The starting design is a nanobody modelled against a quercetin dioxygenase-like cupin family protein from Kribbella shirazensis.

Target: MTDVATRAFGERMDLESALPAVIRALPAASSVVTAHKLKAAGCDVLFVAAAAGTELPRHDHDTQNATVIISGGMVLVTDQGERRYGPGEWYQTRPGEMHALRFDADTVQIELRFVQP

Starting nanobody: QVQLQESGGGLEQAGDSLRLSCAASGLISDTDYMGWFRQAPGKEREFVAYIDMRDGSTYYTNSVKGRFTISRDNAKNTVYLQMNSLKPEDTAVYYCARVPRRRIGPGGDYPDYWGQGTQVTVSS

Structure prediction before any mutation:
């Protein structure tokens, strides 16, 4: 067993079930990873679950984001290099900052997106 | 203003190869991604591959890494998906899509234009 393609269907259900039911009832926010969005005043909150091996290509956004890894881990790729983040660790991305994500484990993370005034 | 037309789907046996084409009409910016998604019967549409139209970088879902290759021919305004070592689980309708760069990432990575799809069926 050497990659995600050989995993049983129930393993993907386990990723979704890692989120509480009230979070899973929030609107889905991604076609690539499991993501649910809570819209709040001044800040959107994304609850994200991604399977090991998932890559999100280079992109940017107009928000200031702060993200914490709950479980698993991922590599943040920027023009400055790469750094891995694991459980309990935070990373930030600034408006206009190009970045990509590589998930090296089944990962649950929470992303706070602060709207610029 | 962008229209996407897939072609090249068909019936294949496990282990075979197949190349899908996506002809684009309208403006495809060098700041966009083009991609392939697929939908198996009874399942949600899932990501297969992206190509960065600016620098040619490619990204793949795990189950196709090493077997599928996304590519482009800018002179023909066409994107391709080369599918090698096909498996029955690759059976799906394959959709070409355009994704603006800012729609990549959690919470925003929905394509803004889709093709109509082409069926790929792989028998064991």
């Amino acid at each position: 067993m050497t990659d995600v393609a050989t995993r049983a269907f129930g393993e993907r259900m386990d990723l979704e079930s890692a989120l509480p039911a009230v979070i899973r009832a929030l609107p889905a926010a991604s076609s690539v990873v499991t993501a649910h969005k809570l819209k709040a005043a001044g800040c959107d909150v994304l609850f994200v679950a991604a399977a090991a091996g998932t890559e999100l290509p280079r992109h940017d956004h107009d928000t200031q984001n702060a993200t914490v890894i709950i479980s698993g881990g991922m590599v943040l790729v920027t023009d400055q290099g790469e750094r891995r983040y694991g459980p309990g660790e935070w990373y930030q991305t600034r408006p206009g900052e190009m970045h990509a994500l590589r998930f090296d484990a089944d990962t649950v993370q929470i992303e706070l997106r602060f709207v610029q005034p | 203003q962008v229209q996407l037309q897939e072609s090249g789907g068909g019936l294949e046996q496990a282990g075979d190869s197949l190349r899908l084409s996506c002809a684009a009409s309208g403006l495809i910016s060098d700041t966009d991604y083009m991609g392939w998604f697929r939908q198996a019967p009874g399942k949600e549409r899932e990501f297969v591959a992206y190509i960065d139209m600016r620098d040619g970088s490619t990204y793949y879902t795990n189950s196709v890494k090493g077997r599928f290759t996304i590519s482009r021919d800018n002179a023909k305004n066409t994107v391709y998906l080369q599918m090698n070592s096909l498996k029955p689980e690759d059976t799906a309708v394959y959709y070409c899509a355009r994704v603006p760069r800012r729609r990549i990432g959690p919470g925003g990575d929905y394509p803004d234009y889709w093709g109509q799809g082409t069926q790929v069926t792989v028998s064991s």

Residues are numbered sequentially along each chain, not by an antibody scheme. Every structure and every effect on binding here comes from computation, not experiment.

The binder gathers Tyr33, Tyr50, Tyr59 and Ile104 around target Pro57. Its CDR3 loop pairs Arg101 and Arg102 with target Asp60 and lays Pro106 against a hydrophobic patch, while framework Asn62 and Lys65 hydrogen-bond to the target's backbone.

Round 1 is Y50L/R102K. Tyr50 rests on target Pro57, and Arg102 forms a salt bridge with target Asp60. For Y50L/R102K, predicted binding is higher, and both substitutions carry forward. Leu50 only grazes the proline, while Lys102 lies against target Asp60 and Asp62, bridging to the latter. Reaching both acids may help, though the two changes are not tested separately.

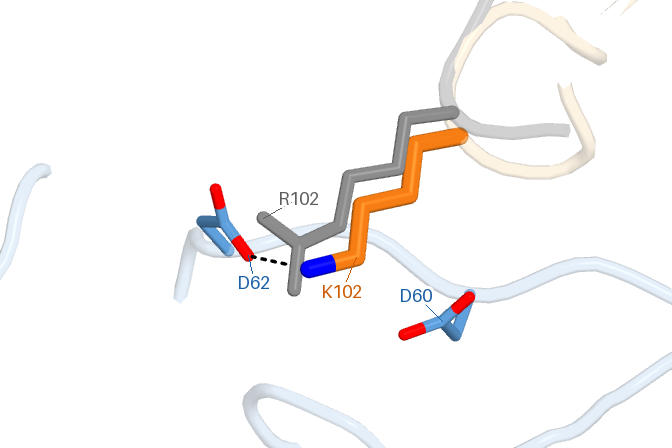
R102K beside target Asp60 and Asp62, with the old side chain gray, the new one orange and target residues blue. The close-ups each come from a single predicted structure, whose polar contacts are dashed; the text goes by what most predictions agree on, which may be fewer bonds.

Round 2, D52Q/K102L, changes Asp52, which has no lasting contact, and the newly placed lysine. Introducing D52Q/K102L is predicted to lower binding sharply. No reliable pose emerges. Leucine cannot pair with the target's acids, a plausible cause, although Gln52 may contribute.

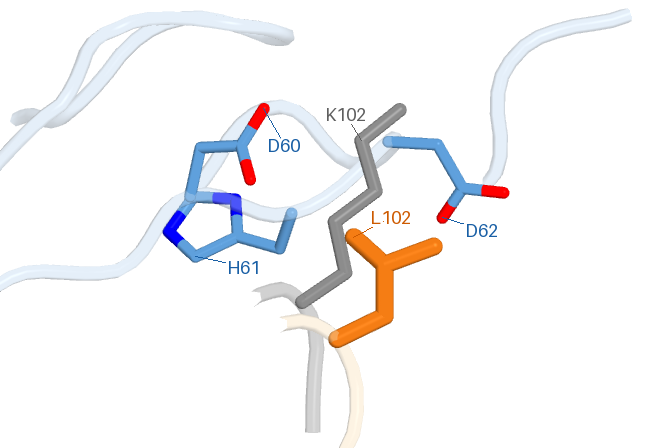
K102L with target Asp60, His61 and Asp62.

Round 3 is R101S/I104P. Arg101 bridges to target Asp60 and lies along His59 and Met98; Ile104 touches target Pro57 and His59. With R101S/I104P in place, the modelled binder appears to fall far below the best design so far. Its placement becomes uncertain. Serine lacks arginine's reach and charge, and proline constrains the loop, so either could be responsible.

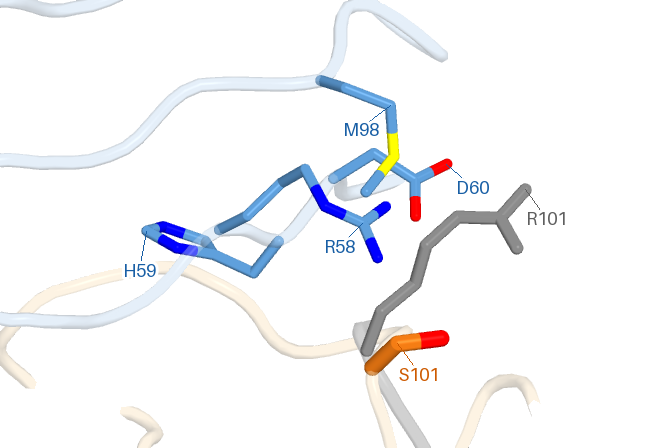
R101S with target His59, Asp60 and Met98.

Round 4, Y59G/R101N, alters the same arginine along with Tyr59, which rests on target Pro57. For Y59G/R101N, computed binding is much lower. The model finds no convincing arrangement, perhaps because a packing side chain and a salt bridge disappear together.

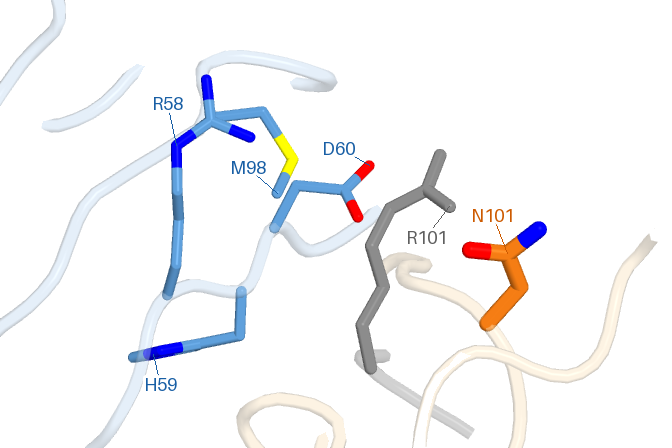
R101N laid onto the earlier design's pose, near target His59, Asp60 and Met98.

Round 5 is Y33L/K102P. Tyr33 covers target Pro57 and hydrogen-bonds to the backbone of target Arg58, while Lys102 meets the acidic pair. Introducing Y33L/K102P is expected to weaken binding greatly. No dependable complex results. Neither new side chain can supply its predecessor's polar interaction, which may be why.

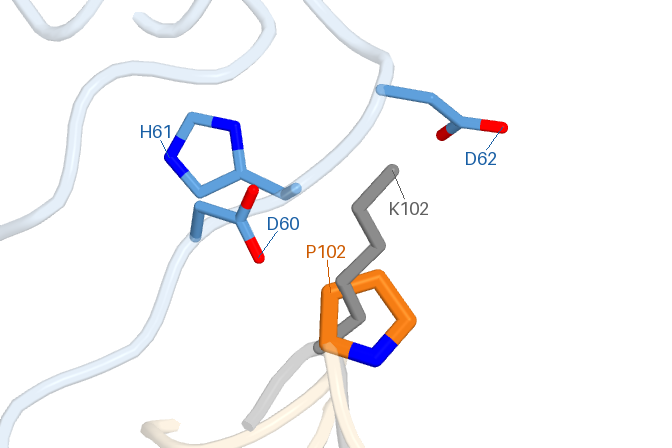
K102P with target Asp60, His61 and Asp62.

Round 6, Y33P/Y59F, replaces both tyrosines touching target Pro57. With Y33P/Y59F in place, predicted binding appears far weaker than for the best design so far. The pose is again unresolved. Phenylalanine preserves an aromatic ring, whereas proline gives up both ring and hydroxyl, making position 33 the likelier culprit.

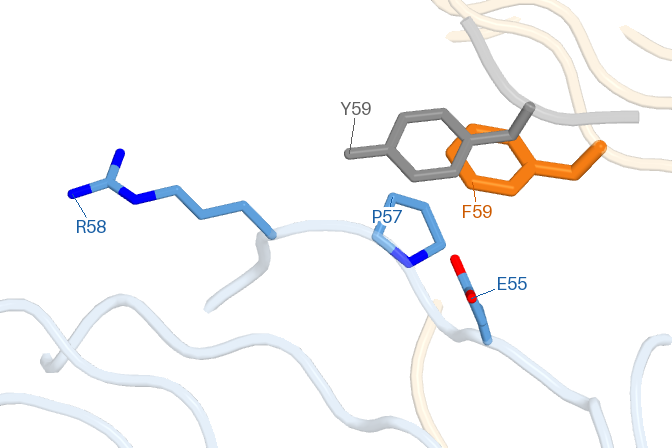
Y59F with target Glu55, Pro57 and Arg58.

Round 7 is Y59F/Y110W. Tyr59 sits on target Pro57, and Tyr110 only brushes target Ser31. For Y59F/Y110W, predicted binding is about steady, and neither substitution is kept. Phe59 touches target Glu55 and Pro57, and Trp110 reaches target Val32, Leu56 and Pro57. Binder Gly107 loses its backbone bond to target Ala29, so gains and losses may cancel. This tolerance of Phe59 strengthens the suspicion about Y33P.

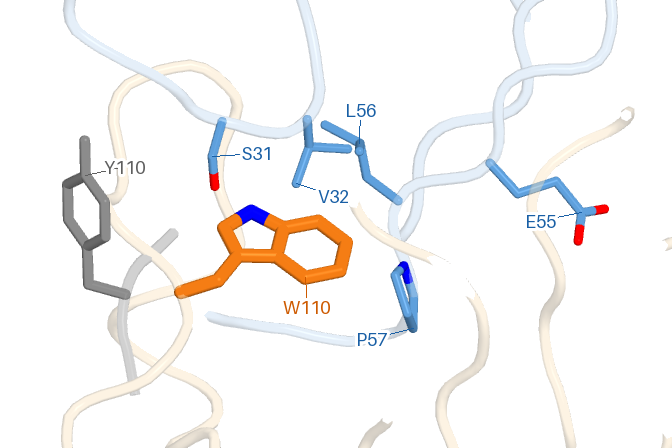
Y110W with target Ser31, Val32, Leu56 and Pro57.

Round 8, G107L/G108V, changes the glycine bonded to target Ala29 and its neighbor, which skims the same residue. Introducing G107L/G108V is predicted to reduce binding severely. The binder has no trustworthy placement. A pair of bulky, nonpolar side chains may crowd the site or distort this turn.

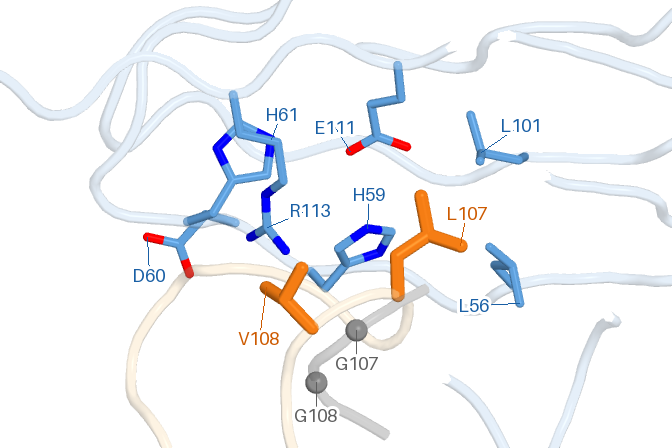
G107L/G108V laid onto the earlier design's pose, with target residues including Leu56, Glu111 and Arg113.

Round 9, R101N/K102R, changes the residues bridging to target Asp60 and Asp62. With R101N/K102R in place, the binder appears, in prediction, to underperform the best design so far. The pose shifts: Asn101 hydrogen-bonds to target Asp60 but loses Met98, and Arg102 bridges to Asp60 alone. Binder Arg54 also approaches target Arg58. Poorer charge pairing and this repulsion probably outweigh the new hydrogen bonding.

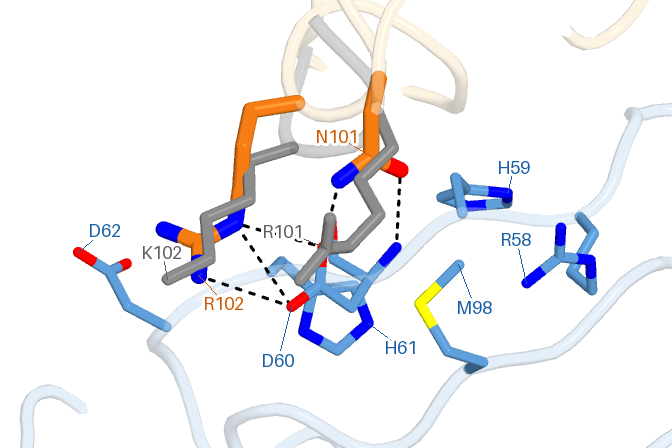
R101N/K102R with target His59, Asp60, Asp62 and Met98.

Round 10 is Y59V/G107N. Tyr59 lies on target Pro57, and Gly107 bonds to target Ala29 through its backbone. For Y59V/G107N, predicted binding is much higher, and both substitutions join the best design so far. In a shifted pose, Val59 touches target Glu55 and Pro57, while Asn107 hydrogen-bonds to target Lys37 and nestles against Leu46 and Arg113. Binder Gly108 gains a backbone bond to target Ser30. A compact, neutral amide seems suited to these basic surroundings, though Val59 may share the credit.

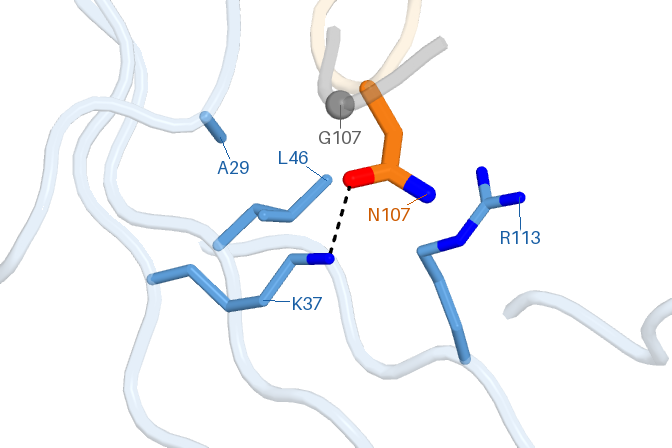
G107N with target Ala29, Lys37, Leu46 and Arg113.

Round 11, N107R/D109E, replaces that asparagine and Asp109, which hydrogen-bonds to target Ser31 and its backbone. Introducing N107R/D109E is expected to lower binding substantially. Arg107 loses the bond to target Lys37 and sits against the like-charged Arg113, while Glu109 leaves Ser31. A salt bridge from binder Glu44 to target Arg12 also disappears. Repulsion and lost bonds could both contribute.

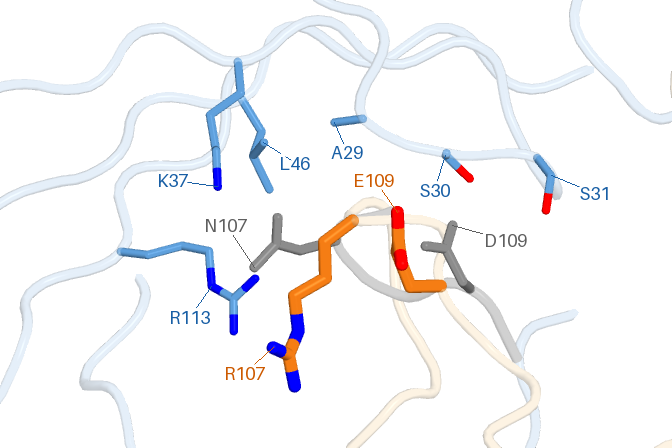
N107R/D109E with target Ser31, Lys37, Leu46 and Arg113.

Round 12 is G105A/D109L. Gly105 lightly touches target Ser30, Val33 and Leu56, and Asp109 holds target Ser31. With G105A/D109L in place, the modelled binder appears to trail the best design so far by a wide margin. The pose moves, with Ala105 making little contact. Leu109 meets target Val32 and bonds to Ser31 only through its own backbone. Binder Asn107 trades target Lys37 for Arg113, and the Glu44 bridge breaks. The added packing apparently cannot repay the disrupted polar network.

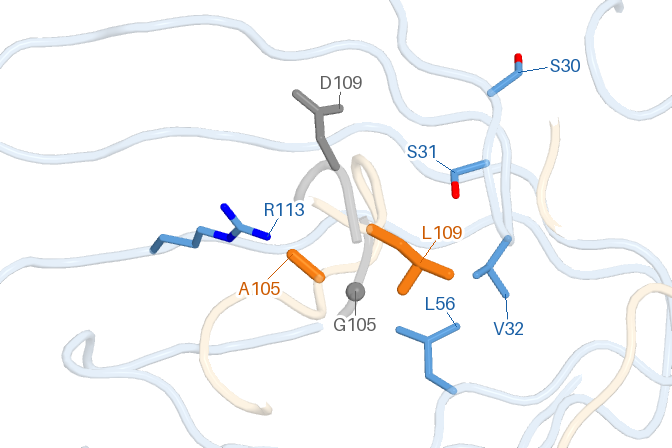
G105A/D109L with target Ser31, Val32, Leu56 and Arg113.

Round 13, D109Q/Y110F, changes the same aspartate and Tyr110, now seated on target Phe9, Val32 and Val33. For D109Q/Y110F, computed binding is lower. Gln109 bonds to target Ser31 and the Ala29 backbone, and Phe110 keeps target Phe9 and Val32. These local contacts explain little; the cost may lie in a pose shift that breaks the Glu44 bridge and lifts binder Leu50 off target Pro57.

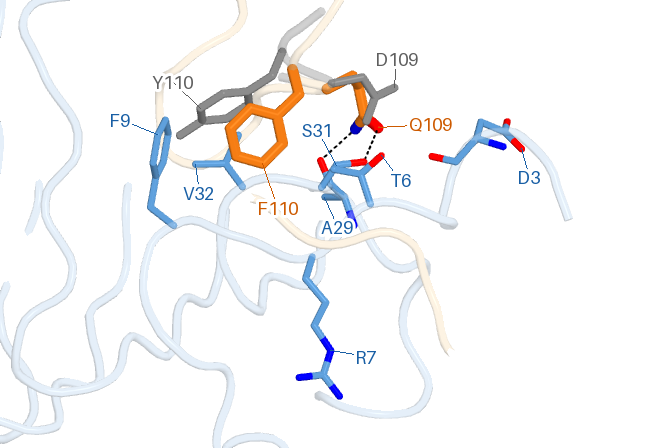
D109Q/Y110F with target Phe9, Ala29, Ser31 and Val32.

Round 14 is R101V/Y110S. Arg101 engages target His59, Asp60 and Met98, and Tyr110 covers the patch around target Phe9. Introducing R101V/Y110S is predicted to cut binding steeply. Val101 retains only target His59, and Ser110 makes no persistent contact. Binder Asp52 gains a bridge to target Arg58, but binder Arg54 draws near that same positive charge. Both replacements are probably too short for their sites, and valine is uncharged.

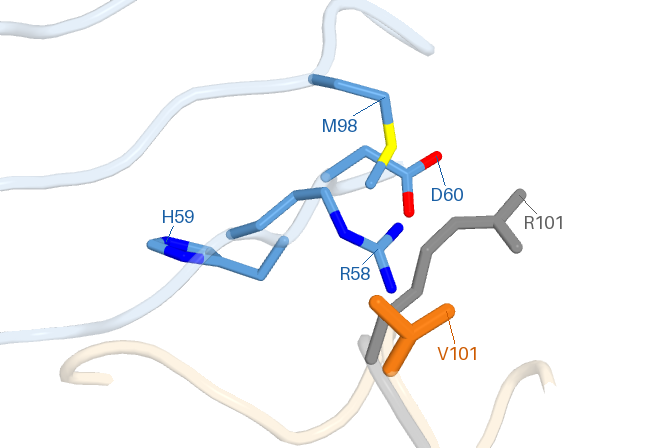
R101V with target His59, Asp60 and Met98.

Round 15 is Y33F/L50Y. Both old residues touch target Pro57, and Tyr33 also bonds to the target's Arg58 backbone. With Y33F/L50Y in place, predicted binding appears far below that of the best design so far. No credible pose remains. Since the starting design accommodates Tyr50, suspicion falls on the missing Tyr33 hydroxyl, though Tyr50 might fit the shifted interface poorly.

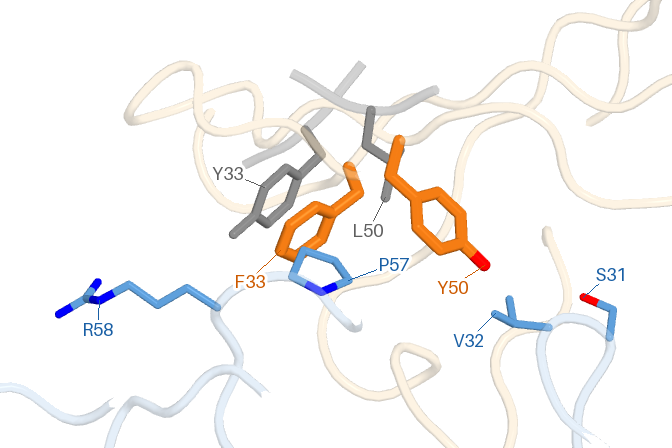
Y33F/L50Y with target Val32, Pro57 and Arg58.

The best design overall comes from round 10 and carries Y50L/Y59V/R102K/G107N. Its interface is modelled with confidence, and its predicted binding far exceeds that of the start.

Final nanobody: QVQLQESGGGLEQAGDSLRLSCAASGLISDTDYMGWFRQAPGKEREFVALIDMRDGSTVYTNSVKGRFTISRDNAKNTVYLQMNSLKPEDTAVYYCARVPRKRIGPNGDYPDYWGQGTQVTVSS

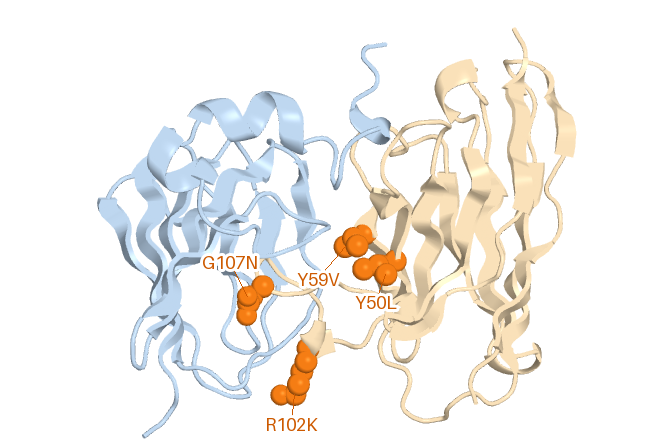
The final complex, target pale blue and binder pale orange, with side chains that differ from the start as orange spheres.

The predictions favor a binder that surrounds target Pro57 with Tyr33, Ile104 and moderate hydrophobic side chains at 50 and 59, keeping Tyr33's bond to the target backbone. They favor Arg101 and Lys102 against target Asp60 and Asp62. Farther along CDR3, they favor Pro106 on target Leu46 and Val48, a neutral amide at 107 beside target Lys37, Asp109 at target Ser31, and Tyr110 over target Phe9, Val32 and Val33. Framework Glu44 adds a bridge to target Arg12.

Because substitutions come in pairs, these individual preferences remain inferences. The predictions argue against removing the positive charge at 101 or 102, losing the Tyr33 hydroxyl, enlarging Gly105, Gly108 or Asp109, shrinking Tyr110, and placing a positive side chain beside target Arg113.